A nanobody against a bacterial restriction-modification control element

The surface that the nanobody covers is mainly helical, with a short loop at one edge. Charged glutamate and arginine side chains lie there beside a nonpolar patch of valine and leucine. The target is a control element from a bacterial restriction-modification system. All structures and binding effects described here are computed, and none has been measured.

Target sequence: MGTHSPLIGYLNTSIFTSVKKNKILVQIGENIRVARLKQNLSQEQLSFKAGLDRSYVGGVERGERNIAAVNLIKIAEALNIKPALLLNDVSSHKEK

Starting nanobody sequence: EVQLVESGGGLVQAGGSLRLSCVASGIDISLRVLAWYRQPPGNERDWVATIGNRGTYYADSVKGRFTVSRDNAKNTLYLQMNSLEPEDTATYYCWDDPSKIWGQGTLVTVSS

A model of the two together, with the target as the first chain:
């Protein structure tokens, strides 16, 4: 009934295929993870500082979520870095 | 169960080299973001290097001297340390971010 309706199941399959090809989200997620590790922070600590849910931050770092611009700013502020640094070397070109 | 075991530390003269190893079990390191940290005597733990899926990342103080790498066949993370300085003296730890596991550490002492 809930998440297993035929339409939801169909969309989930298509979404997974599309997300698997989106290298931009993977690049942003890794930039966030590296910046967090540089500051000796757990995902829980970063989530608390940014005012975001831990599972959301984890999904963003894994490239599974299309991070909203406001949330990117919150993360950069929690890390005390310029938001532009979280977009370093992010490109629409294919990732290796 | 995840376990990380560091080795390769020791006493070395300034300008010398050491290679640290971190053998992992319970995880496959080939697709993980792994890091090296160090804790100088009497100080807090500092980030040294990270190996991720897009490449390697280094603290400014070690760039050009240290190289992080992994051998997927041996499930082992490495830190090659060249041109060592007394300021590199510390206990070195590897870290697996998803499992939140530290190793026990390996002591590196660099004498002048």
């Amino acid at each position: 009934m809930g998440t297993h309706s035929p339409l939801i199941g169909y969309l989930n399959t298509s979404i997974f295929t599309s997300v698997k090809k989106n290298k931009i989200l993977v690049q942003i997620g890794e930039n966030i993870r590296v910046a967090r590790l540089k500051q000796n922070l757990s995902q829980e600590q970063l989530s608390f500082k940014a005012g975001l849910d831990r599972s959301y931050v984890g999904g963003v770092e894994r490239g599974e979520r299309n991070i909203a611009a406001v949330n990117l700013i919150k993360i950069a502020e929690a890390l005390n870095i310029k938001p532009a640094l979280l977009l370093n070397d992010v490109s629409s070109h294919k990732e290796k | 169960e995840v376990q990380l075991v560091e080795s390769g530390g020791g006493l070395v003269q300034a300008g010398g080299s050491l290679r640290l190893s971190c053998v992992a079990s319970g995880i496959d390191i080939s697709l993980r973001v792994l890091a090296w940290y160090r804790q100088p005597p009497g100080n807090e733990r500092d980030w040294v290097a990270t190996i991720g899926n897009r490449g390697t990342y280094y603290a400014d103080s070690v760039k050009g001297r240290f190289t992080v790498s992994r051998d997927n066949a041996k499930n082992t993370l490495y830190l090659q340390m060249n041109s060592l300085e007394p300021e590199d003296t510390a206990t070195y730890y590897c870290w697996d971010d998803p499992s939140k596991i530290w190793g026990q550490g390996t002591l590196v002492t660099v004498s002048s």

Residues are numbered sequentially along each chain, without an antibody numbering scheme. At the start, the binder's CDR2 gathers around target E30, while V33 in CDR1 and D97 in CDR3 meet target R33. In the framework, binder W47 rests on target L37 and K38, Y37 hydrogen-bonds to the backbone of target L37, and the backbone of R45 bonds to target N40. Every mutation is in the binder, and each step is compared with the template, the best design up to that point.

Step 1. N53K and R54H in CDR2 are combined with D97G and K100N in CDR3. In the template, N53 and R54 bond through their backbones to target E30, and R54 also bonds to target Q27, N31 and D89. D97 forms salt bridges with target R33 and R36, while K100 grazes target Q43 and E44. The set is predicted to destabilize the complex severely. No reliable binding pose emerges, and the loss cannot be assigned to any one mutation.

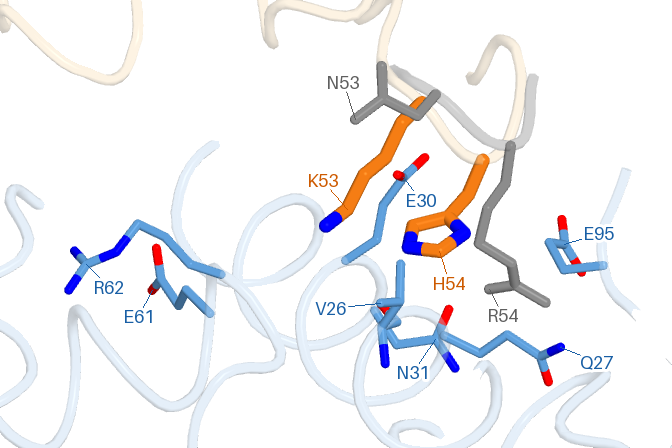
R54H and N53K overlaid on the template's pose near target Q27, E30 and N31, with old side chains gray, new ones orange and target residues blue. Dashes in these pictures mark polar contacts in a single prediction; the text counts only contacts that most of the models share.

Step 2. D97N alters the CDR3 aspartate that pairs with target R33 and R36, rests against target L37 and lies near the like charge of target E61. The mutation is predicted to be highly damaging, leaving the nanobody without a well-defined position. Asparagine keeps nearly the same shape but has no charge. This suggests that attraction to the two arginines matters much more than any repulsion from E61.

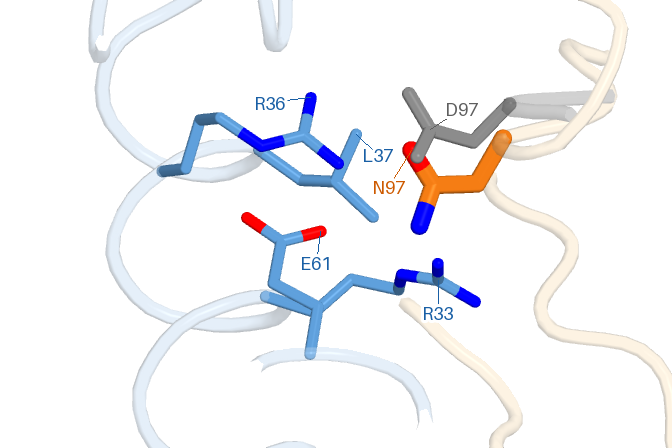
D97N overlaid on the template's pose among target R33, R36, L37 and E61.

Step 3. G55I places a branched side chain in CDR2, where the glycine only brushes target E30. The modelled interface deteriorates sharply, and no dependable pose remains. So faint a contact does not explain the result. Glycine allows backbone angles that isoleucine resists, so the loop may need it to hold its shape.

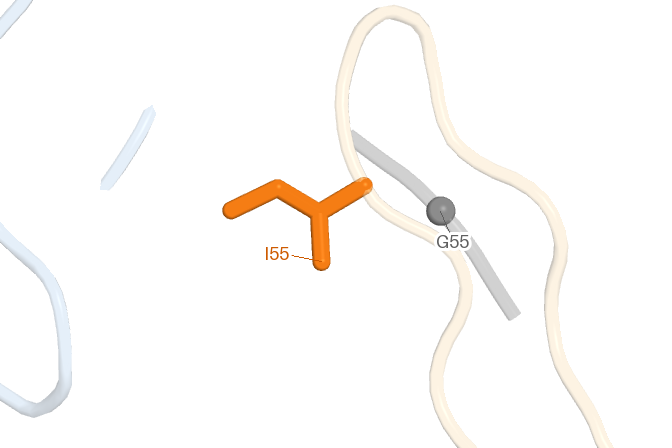
G55I, with no target residue close enough to be drawn.

Step 4. G52A adds a methyl group at another CDR2 glycine that makes marginal contact with target E30. The modelled interface improves, and this variant becomes the template. A52 now packs against E30, probably filling a small space without demanding a polar partner.

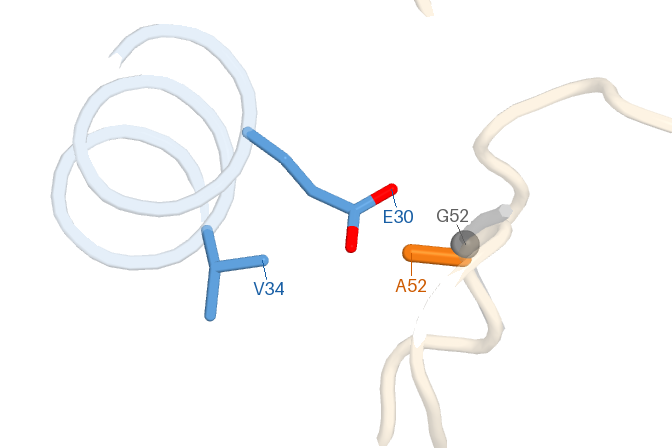
G52A beside target E30 and V34.

Step 5. N53L replaces the CDR2 asparagine whose backbone bonds to target E30. The mutation is expected to hurt binding. Leucine keeps that bond and adds no new contact, so the contacts offer no clear reason for the decline.

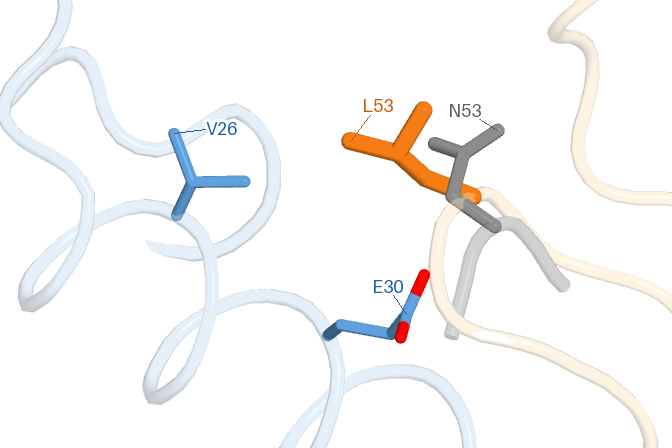
N53L near target V26 and E30.

Step 6. A52G and N53P in CDR2 accompany P98D and K100D in CDR3. In the template, A52 packs on target E30 and the backbone of N53 bonds to it; P98 has no lasting target contact, and K100 skims target Q43. Together the mutations are predicted to impair binding greatly, and the pose becomes uncertain. Proline lacks a backbone NH and restricts a loop, which could contribute, but this step cannot separate the effects.

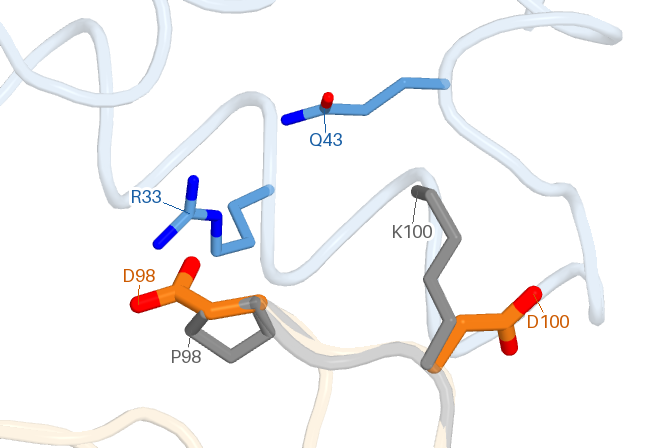
P98D and K100D overlaid on the template's pose near target R33 and Q43.

Step 7. R54S, G55P and Y57L remodel CDR2, alongside D97N in CDR3. Binder R54 holds its hydrogen bonds around target Q27, E30, N31 and D89, G55 has no steady partner, Y57 lies on target V34, and D97 bridges target R33 and R36. The combination is predicted to be very damaging, with no convincing pose. D97N had that effect alone in step 2, so little can be learned about the other mutations.

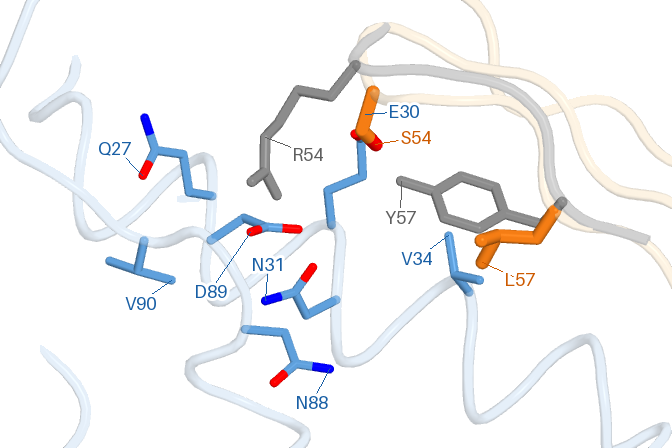
R54S and Y57L overlaid on the template's pose near target Q27, E30, N31 and V34.

Step 8. V33I in CDR1 joins N53D, R54K and Y57H in CDR2. The valine packs against target R33, N53 and R54 bond to target E30, with R54 reaching on to target Q27, N31 and D89, and Y57 covers target V34. Although the replacements are fairly conservative, they are predicted to destabilize the complex greatly. No trustworthy pose is found. An aspartate near target E30 could be repelled, but that is only one possible cause.

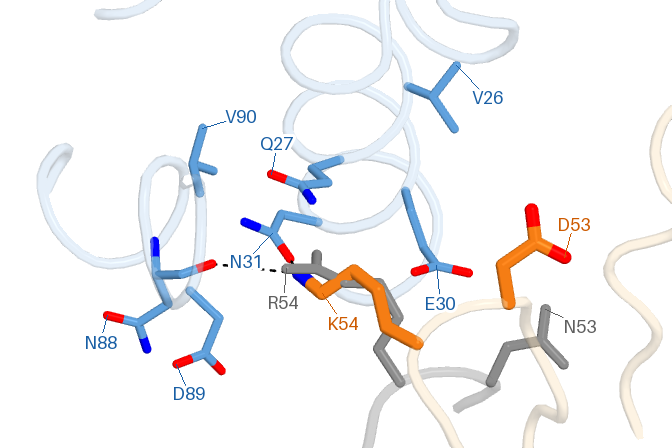
R54K and N53D near target Q27, E30, N31 and D89.

Step 9. A52I, N53L, R54L and Y57I give CDR2 a run of aliphatic side chains. The first three positions all touch target E30, R54 also bonds to target Q27, N31 and D89, and Y57 rests on target V34. The modelled interface deteriorates badly, and the binder has no settled placement. Crowding at position 52 and the loss of the tyrosine ring are plausible contributors, though neither is isolated.

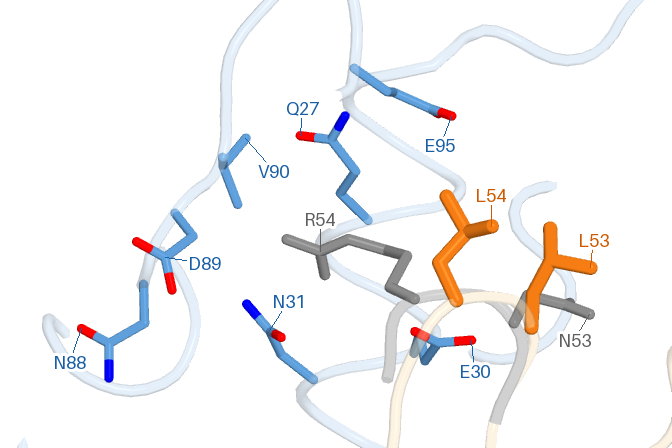
R54L and N53L overlaid on the template's pose near target Q27, E30, N31 and D89.

Step 10. V33E, A52N, R54T and D97F span all three CDRs. Binder V33 and D97 meet target R33, with D97 also bridging to target R36, while A52 and R54 pack against target E30. These mutations are expected to hurt binding substantially, and no pose can be assigned with confidence. Phenylalanine removes the charge that step 2 points to as important, which may be enough to account for the loss.

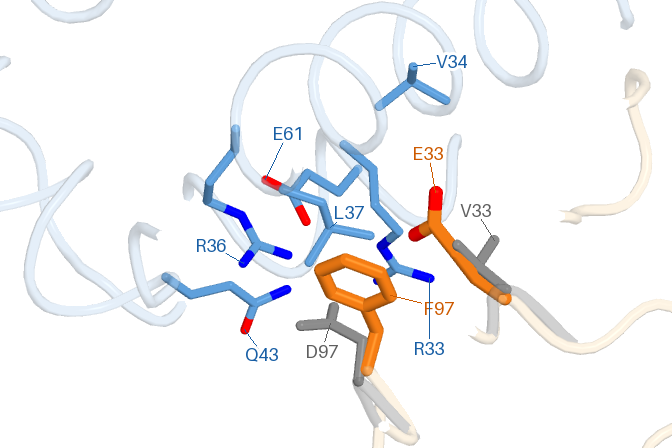
D97F and V33E overlaid on the template's pose near target R33, R36, L37 and E61.

Step 11. V33S shrinks the CDR1 residue lying against target R33. In CDR2, A52M and R54Y replace residues that pack on target E30, and Y57W enlarges the ring over target V34. A large impairment of binding is predicted, again without a reliable pose. The bulkier side chains may not fit along the target helix, but their individual effects are unknown.

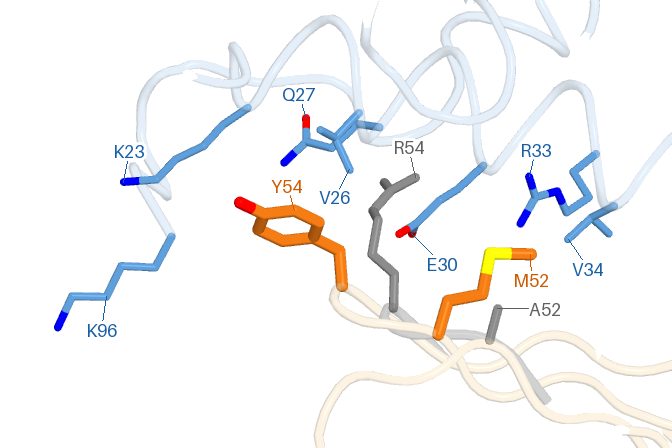
R54Y and A52M near target V26, Q27, E30 and V34.

Step 12. R54V shortens the CDR2 arginine, which bonds to the backbones of target Q27 and D89, to target N31 and, through its own backbone, to target E30. The mutation is predicted to destabilize the complex. Valine packs on target V26, Q27 and E30 and keeps the backbone bond, and binder G55 gains a backbone bond to E30. However, the arginine's other hydrogen bonds disappear, and binder Y37 stops packing on target N40. In this template, the gains apparently do not cover the losses.

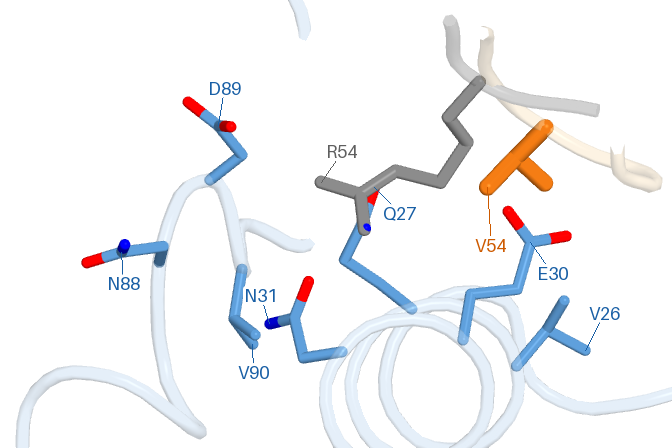
R54V near target V26, Q27, E30, N31 and D89.

Step 13. P98D puts an acid beside D97 in CDR3, replacing a proline with no consistent target contact. It is predicted to stabilize the complex strongly, and the variant becomes the template. D98 forms a salt bridge with target R33, which now has two carboxylate partners. Binder N53 also gains a hydrogen bond to target E30, and K100 packs on target Q43. The added charge pairing is the likeliest source of the benefit. The same mutation was present in step 6, where its companions evidently masked its value.

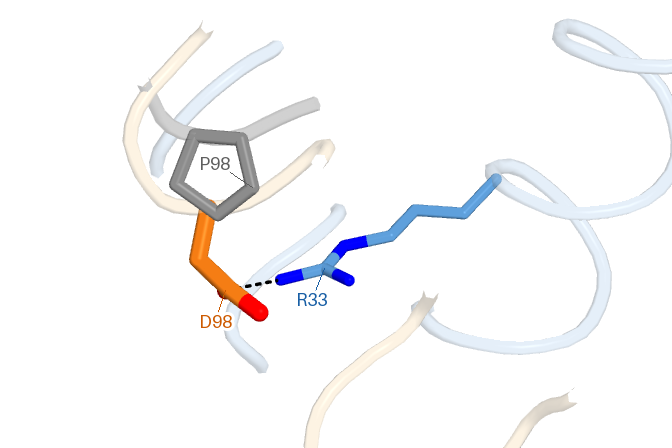
P98D beside target R33.

Step 14. K100D reverses the charge of the CDR3 lysine that packs on target Q43 and sits close to the positive charge of target R36. The mutation is predicted to be severely damaging, and the binding pose is no longer well defined. Charge alone would suggest a benefit, so the result lacks a simple explanation. Aspartate may be too short to replace the packing or reach a partner.

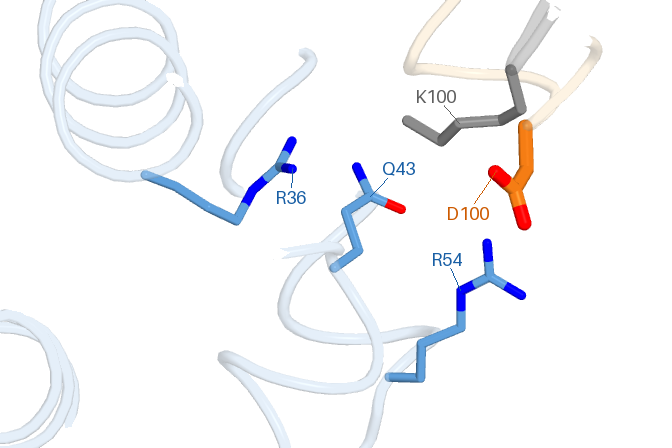
K100D near target R36, Q43 and R54.

Step 15. D98K reverses the charge of the CDR3 aspartate paired with target R33. The modelled interface deteriorates markedly. Lysine finds no steady contact, and the hydrogen bond of binder N53 and the packing of binder K100, both gained in step 13, are lost. A cation is probably a poor neighbour for R33, which supports the view that this position works through negative charge.

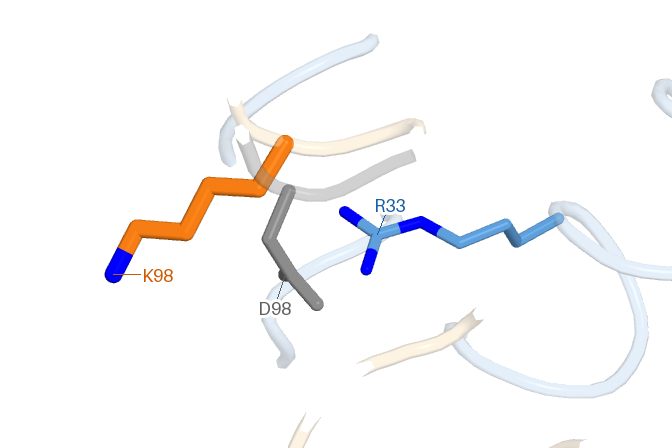
D98K beside target R33.

Step 16. A52G, N53L and R54V in CDR2 are combined with K100E in CDR3. In the template, A52, N53 and R54 all touch target E30, and binder R54 also bonds to target Q27, N31, N88 and D89. K100 lies on target Q43, near target R36. The combination is predicted to improve binding, and all four mutations pass into the new template. E100 forms a salt bridge with the target's own R54. G52 only grazes target E30, but the backbones of L53, V54 and G55 all bond to it, as does Y57, and binder W47 extends its packing to target V34. N53L and R54V were each unfavorable alone in an earlier template, so their effects may depend on their surroundings or be outweighed here. Glutamate's extra length may explain the contrast with K100D, but no single mutation can be credited.

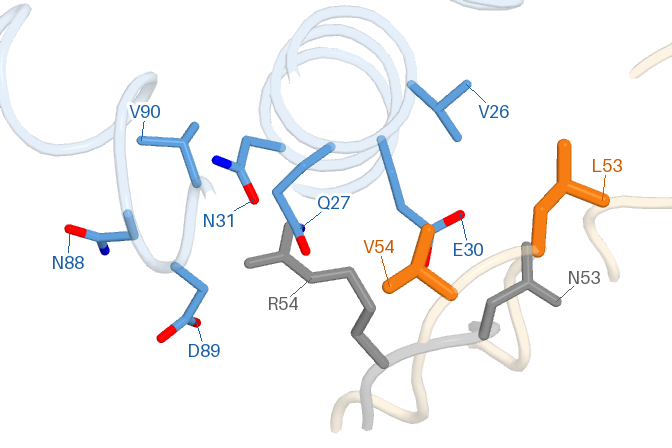
R54V and N53L near target V26, Q27, E30 and N31.

Step 17. S99H changes a CDR3 serine that has no persistent contact with the target. It is predicted to be tolerated, with essentially no change, and the template keeps its serine. Histidine finds no steady partner either, which suggests that this side chain contributes little to recognition.

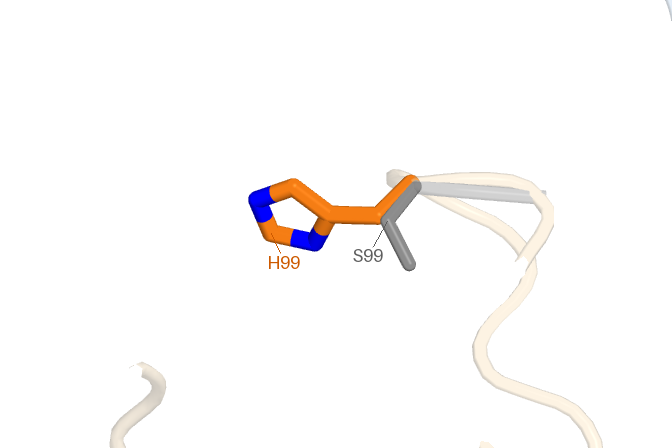
S99H, with no target residue near enough to be drawn.

Step 18. D98W substitutes a large aromatic ring for the CDR3 aspartate that bridges to target R33. This is predicted to impair binding. Tryptophan merely brushes target R62, and although binder T50 gains packing on target L37, the salt bridge is gone. As with proline and lysine, a residue that cannot pair with R33 appears to serve less well than aspartate.

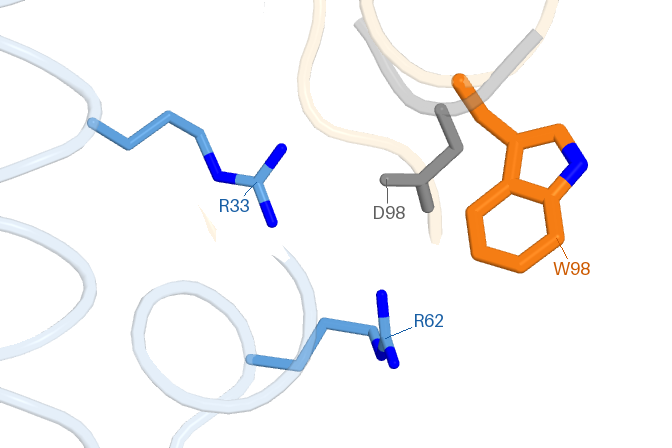
D98W near target R33 and R62.

Step 19. G52S adds a hydroxyl-bearing side chain at the CDR2 glycine that lightly touches target E30. The mutation is expected to hurt binding. Serine does hydrogen-bond to E30, and binder T50 packs on target L37. But binder L53 and V54 lose their backbone bonds to E30, and binder R45 loses its bond to target N40. The hydroxyl may compete with the loop backbone for the glutamate, something alanine's methyl group in step 4 cannot do.

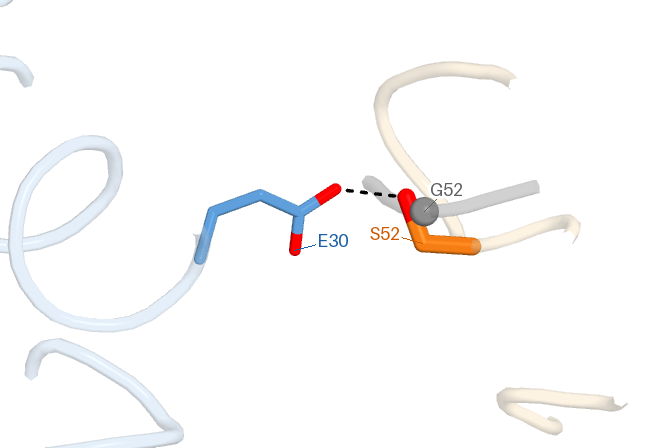
G52S beside target E30.

The best design overall is the template from step 16. It differs from the start by N53L, R54V, P98D and K100E, with position 52 back at glycine. Its interface is modelled with confidence, and it is predicted to bind much better than the starting nanobody.

Final nanobody sequence: EVQLVESGGGLVQAGGSLRLSCVASGIDISLRVLAWYRQPPGNERDWVATIGLVGTYYADSVKGRFTVSRDNAKNTLYLQMNSLEPEDTATYYCWDDDSEIWGQGTLVTVSS

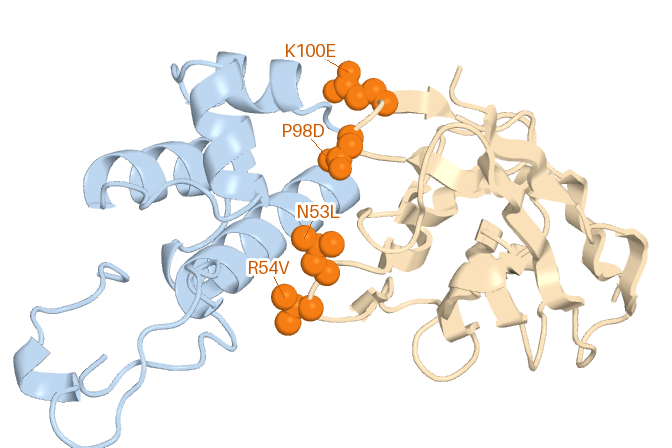
The whole final complex, with the target pale blue, the binder pale orange and side chains that differ from the start shown as orange spheres.

Against this target, the predictions most clearly favor negative charge in CDR3. Binder D97 pairs with target R33 and R36, and D98 reinforces the hold on R33. Neutralizing position 97, or putting lysine or tryptophan at 98, is disfavored. At position 100, glutamate reaches target R54 in the best design, although it is only tested in combination, whereas aspartate alone is strongly disfavored. Position 99 accepts either serine or histidine.

Around target E30, the predictions favor a CDR2 that offers backbone hydrogen bonds from positions 53 to 55, supported by Y57. That means glycine or alanine at 52 rather than serine, and glycine at 55 rather than isoleucine. Leucine at 53 and valine at 54 are supported only as part of the final combination. The remaining modelled contacts come from binder V33 against target R33, W47 across target V34, L37 and K38, and the hydrogen bonds of Y37 and R45 to target L37 and N40. None of these is tested alone, so the predictions give no reason to replace them.